The binder covered a surface of the target, a bacterial N-acetyltransferase domain-containing protein, that ran from a helix of mixed charged and nonpolar residues across several strands and their neighbouring loops. Two binder helices and a C-terminal tail made the contacts. All structures, and all shifts in binding described here, were computed rather than measured.

Target sequence: MLETPRLILRQWQLTDQQAFIAMGQDPDVMHYFPKCLSKEESLKFIEAVTEIIQRQGWGFWAVELKTTGQFIGFVGLHEQATQFDFSPCVEIGWRLTKSFWRQGYATEAAQAALDYAFHTLQLEKVVSFTAVANHPSEAVMQKLGMNKVGEFNHPKLPAQHHLERHVLYELKKPSA

Starting binder, the initial parent sequence: MEGLTFDEGIRLFARLYREWKRREAEAAAGLRSEEDRREDREHDRRQREVIRFLNEEISERMLYSRQ

The first design carried Arg11Glu/Ile51Leu/Tyr64Phe/Ser65Asp. Binder Arg11 had formed a salt bridge with target Glu47, while the other three only grazed the surface. Predicted affinity held steady, and the parent sequence was kept. Leu51 met target Ile52, Phe64 met target Phe33, Pro34 and Leu157, and Asp65 paired with target Arg95, perhaps offsetting the bridge lost at position 11.

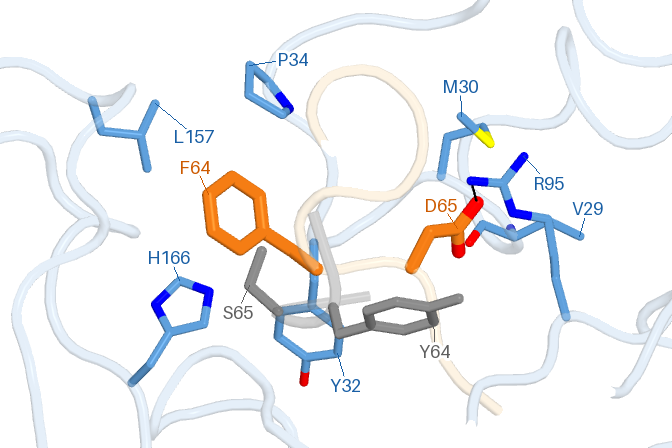
Tyr64Phe/Ser65Asp near target Met30, Pro34, Arg95 and Leu157, with old side chains gray, new ones orange and target residues blue. Each close-up shows one of several predicted models, with close polar atoms joined by dashes; only those that persist from model to model count as bonds in the text.

Gln67Asn shortened the binder's terminal side chain, which had rested on target Trp101. Predicted affinity scarcely moved. Asn67 made only glancing contacts and binder Arg66 lost its backbone hydrogen bond to target Asn134, suggesting that these interactions contributed little.

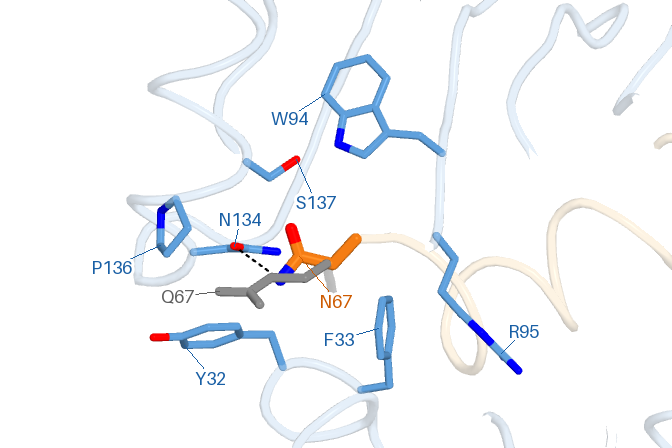
Gln67Asn near target Trp94, Asn134 and Ser137.

Asn55Asp/Tyr64Arg/Ser65Phe altered two loosely engaged tail residues and Asn55, which lay against target His78 and hydrogen-bonded to it through the backbone. Predicted affinity fell sharply. The binder could not be placed reliably, so the contacts offered no explanation.

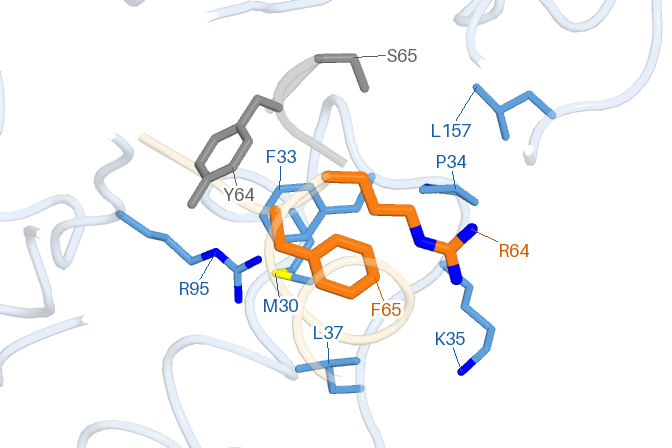
Tyr64Arg/Ser65Phe, laid onto the parent pose, near target Phe33, Pro34 and Arg95.

In Asp7Glu/Ser59Arg/Glu60Leu, the original residues had respectively touched target Lys44, hydrogen-bonded to Gln80 and formed a salt bridge with Lys156. A fall in predicted affinity followed. The binding mode was uncertain, although leucine cannot keep that bridge and arginine may have crowded the serine's site.

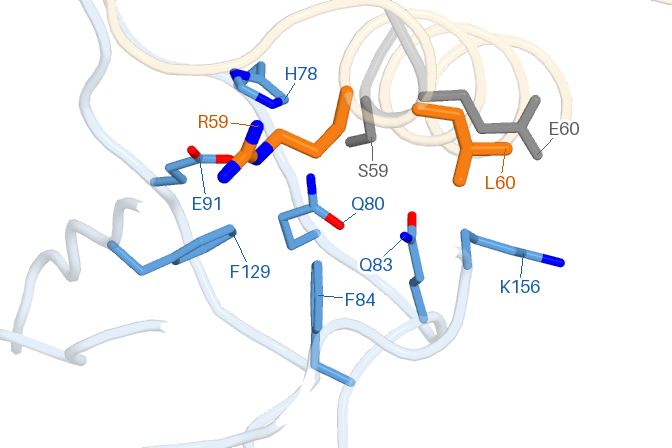
Ser59Arg/Glu60Leu near target His78, Gln80 and Lys156.

Phe13Trp/Tyr17Ile/Arg52Gln/Ser65Leu came next. Binder Phe13 and Tyr17 had together covered target Glu51, Gln54 and Arg55, Arg52 had touched target Ala81, and Ser65 had made little contact. Predicted affinity fell steeply. With no dependable model of the complex, the loss could not be traced to any one change.

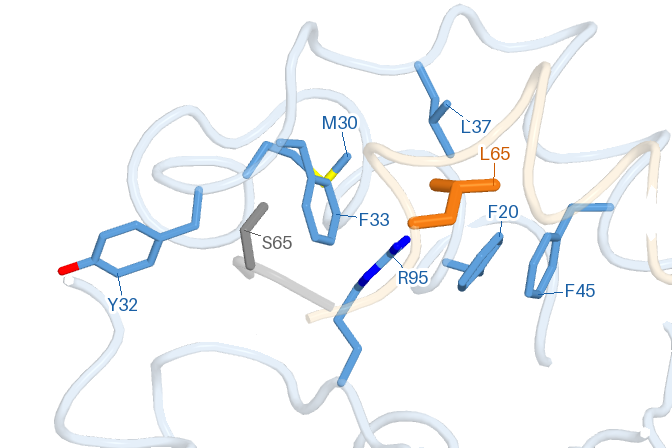
Ser65Leu, laid onto the parent pose, near target Met30, Phe33 and Arg95.

Ile51Val trimmed a side chain that only brushed target Arg55, Gln56 and Glu79. Predicted affinity fell, and the binder's placement became uncertain. Such sparse contacts did not explain the loss, though the earlier tolerance of leucine, among other changes, hinted that side-chain size mattered.

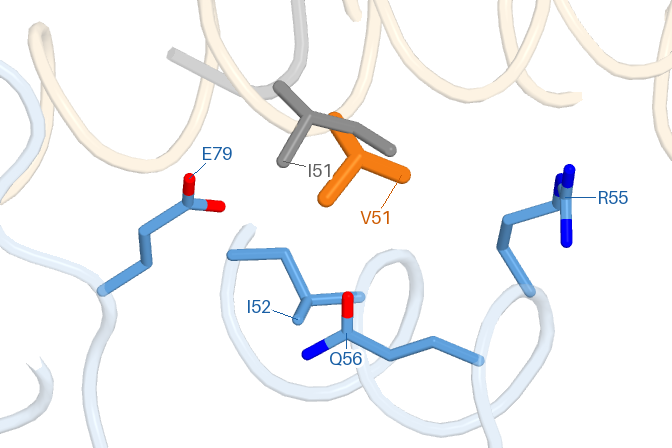
Ile51Val near target Ile52, Arg55, Gln56 and Glu79.

Ala14Arg replaced a small residue in the first helix that just reached target Glu51. Predicted affinity rose markedly, and this design became the parent sequence. Arg14 formed salt bridges with target Glu47 and Glu51, a helical turn apart. A long cationic side chain probably suited this acidic patch because it could engage both carboxylates.

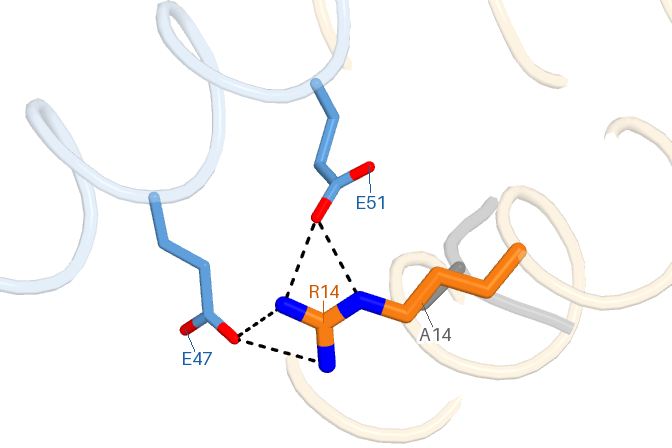
Ala14Arg with target Glu47 and Glu51.

Gln67Asn was retried on this parent, where Gln67 shared a backbone hydrogen bond with target Trp94. Predicted affinity was essentially unchanged. Asn67 kept no stable contact, again implying that the terminus mattered little.

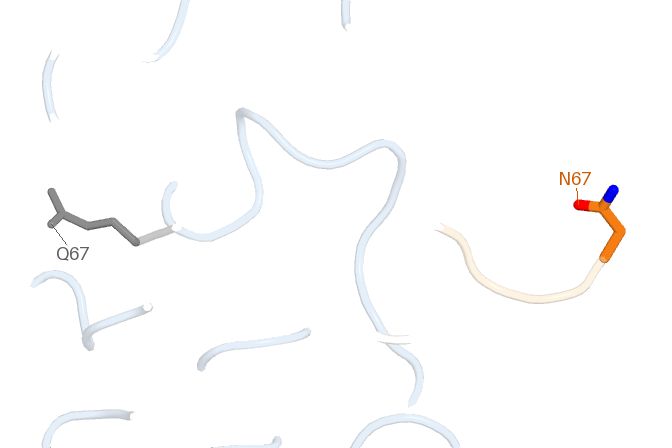
Gln67Asn, with the parent laid onto the new pose and no target residue near enough to draw.

Phe6Asp/Asn55Asp/Glu60Ala/Arg66Val spanned the interface. Binder Phe6 had lain against target Lys44, Glu47 and Ala48, and Asn55 against target His78, while Glu60 and Arg66 paired with target Lys156 and Glu91. The fall in predicted affinity was large. No reliable pose emerged, but removing the charge pairs and putting a carboxylate near target Glu47 were plausible causes.

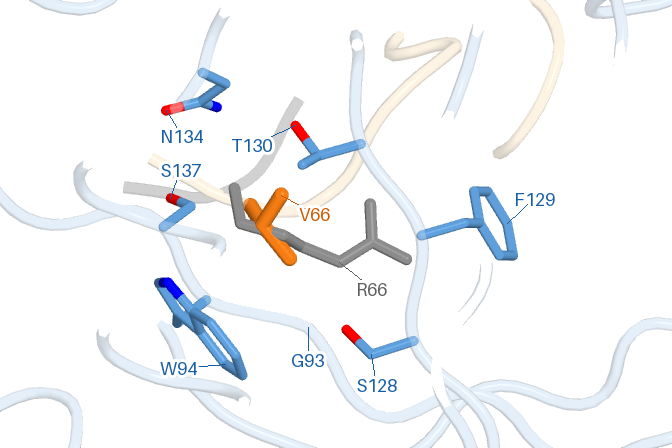
Arg66Val near target Gly93, Phe129 and Asn134.

Tyr17Thr/Met62Tyr/Tyr64Phe changed residues that had touched, in turn, target Gln54 and Arg55; Phe45, Phe60 and Phe74; and Phe33 and Pro34. Predicted affinity rose, and all three changes entered the parent sequence. Thr17 still touched target Arg55. Tyr62 lay against target Leu37, Glu41 and Phe45 and hydrogen-bonded to the Glu41 backbone, while Phe64 additionally reached target His154, Lys156 and Leu157. Better seating of the two rings may have been responsible, although neither was tested alone.

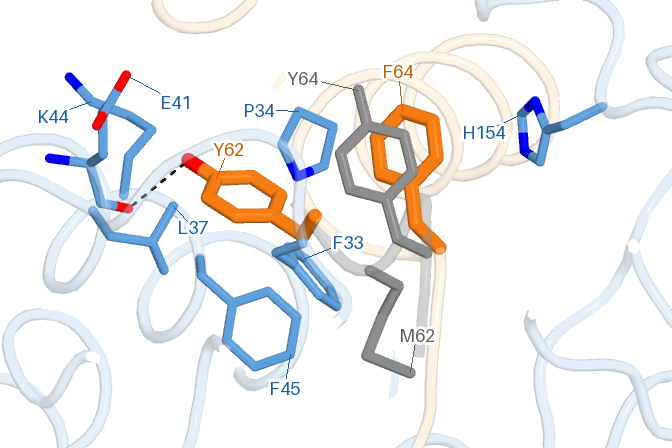
Met62Tyr/Tyr64Phe near target Phe33, Pro34, Glu41 and Phe45.

Before Phe6Tyr/Arg14Glu/Glu56Asp/Ser65Asp, Phe6 had touched target Lys44 and Ala48, Arg14 had bridged the glutamate pair, Glu56 had bonded to target Thr82, and Ser65 had met target Tyr32 and Phe33. This design's predicted affinity fell. Tyr6 lost the Lys44 contact, Asp56 kept its bond, and Asp65 gained hydrogen bonds to target Thr130 and Ala131. Glu14 now faced target Glu47 and Glu51, making repulsion a likely contributor.

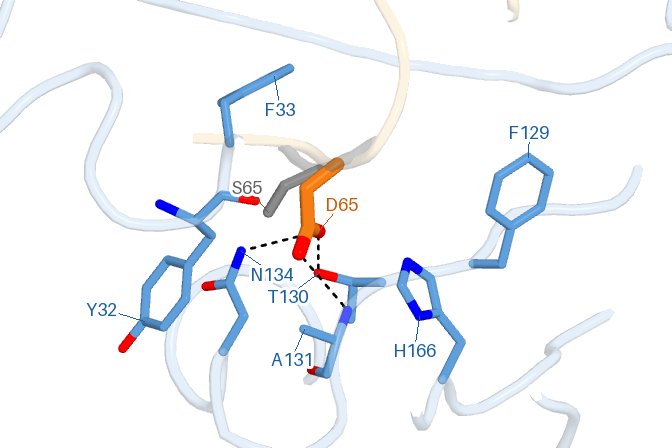
Ser65Asp near target Tyr32, Phe33, Thr130 and Ala131.

Ser59Asp/Ser65Phe/Gln67Asn replaced a serine bonded to target His78 and Gln80, another beside target Tyr32 and Phe33, and a glutamine contacting target Trp94, Trp101 and Ser137. Predicted affinity fell. Phe65 spread onto target Pro34, His154 and Leu157, and Asn67 held the Trp94 bond. Asp59 kept its hydrogen bonds but sat near acidic target Glu91, and binder Asp7 lost its salt bridge to target Lys44. Broader tail contact may have come at the first helix's expense.

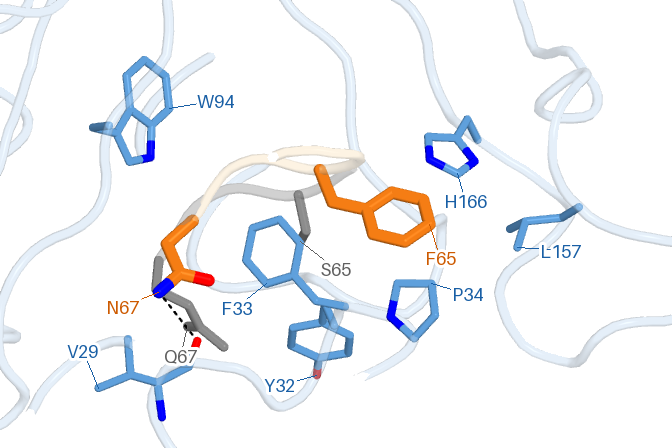
Ser65Phe/Gln67Asn near target Val29, Phe33, Trp94 and Leu157.

Arg14Ala/Leu63Pro/Ser65Phe changed the bridging arginine, a leucine resting on target Phe60 and His78, and the serine beside target Tyr32 and Phe33. Predicted affinity stayed level, and the parent sequence was retained. Ala14 touched target Glu51 without a salt bridge, Pro63 made little contact, and Phe65 settled against target Phe45, Phe60 and Glu91. The rearranged tail possibly compensated for the missing arginine.

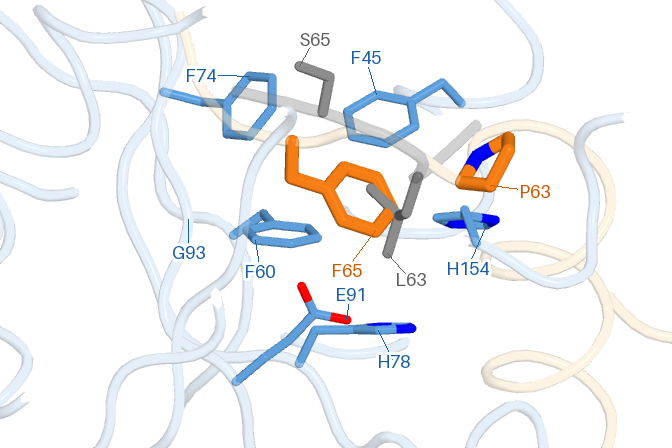
Leu63Pro/Ser65Phe near target Phe45, Phe60 and Glu91, with the parent laid onto the new pose.

Phe13Leu/Ser59Asp/Leu63Pro/Gln67Asn replaced a ring lying on target Glu51, Ile52 and Arg55, the serine and leucine flanking target His78, and the glutamine at target Trp94 and Trp101. A rise in predicted affinity made this the parent sequence. Leu13 kept the ring's partners, Asp59 retained its hydrogen bonds and added target Gln83, and Pro63 met target Lys156. Asn67 bonded to the backbones of target Val29, Trp94 and Leu96. Proline may have stiffened the tail favorably, but the changes at 59, 63 and 67 had each appeared in unimproved designs, pointing to Leu13 or the combination.

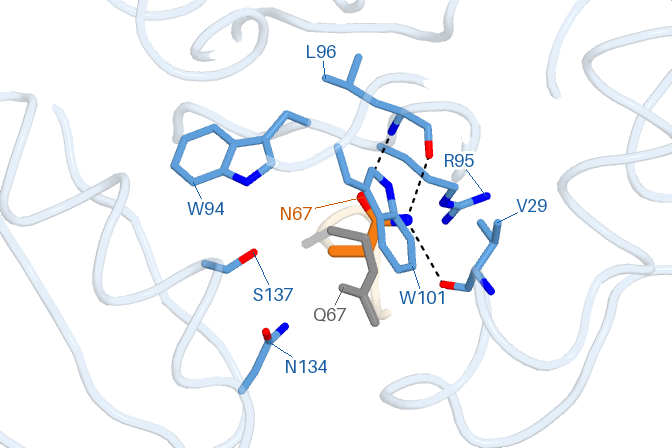
Gln67Asn near target Val29, Trp94, Leu96 and Trp101.

Asn67Gln reverted the residue that made those backbone bonds and touched target Arg95 and Trp101. Predicted affinity showed no appreciable change. Gln67 still bonded to target Trp94 and Leu96 through its own backbone, suggesting that the preceding gain had not depended on asparagine.

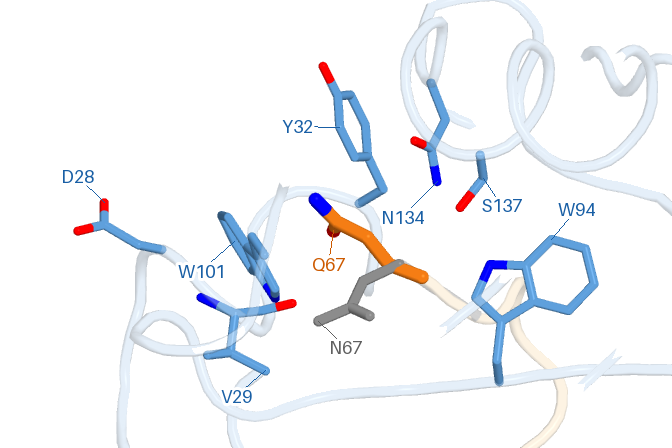
Asn67Gln near target Tyr32, Trp94 and Trp101.

The best design, with predicted affinity far above the start, carried Phe13Leu/Ala14Arg/Tyr17Thr/Ser59Asp/Met62Tyr/Leu63Pro/Tyr64Phe/Gln67Asn.

Final sequence: MEGLTFDEGIRLLRRLTREWKRREAEAAAGLRSEEDRREDREHDRRQREVIRFLNEEIDERYPFSRN

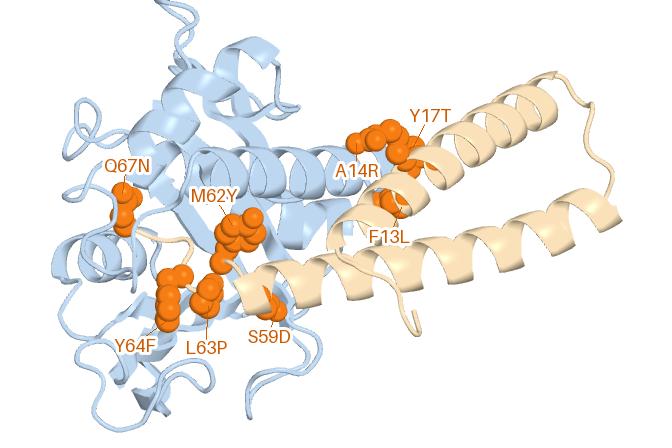
The final complex, with the target pale blue, the binder pale orange and side chains differing from the start as orange spheres.

The predictions most clearly favored arginine at binder position 14, opposite target Glu47 and Glu51. Nonpolar residues at binder positions 6, 10, 13, 51 and 58 lined the same target helix, and binder Glu60 and Arg66 complemented target Lys156 and Glu91. In combination, the predictions favored tyrosine at 62 against target Phe45, phenylalanine at 64 between target Pro34 and Leu157, and leucine at 13 with aspartate at 59 and proline at 63. Position 67 accepted either amide. They disfavored valine at 51 and, on evidence from combined changes only, acidic residues at 6, 14 or 55 and loss of the carboxylate at 60.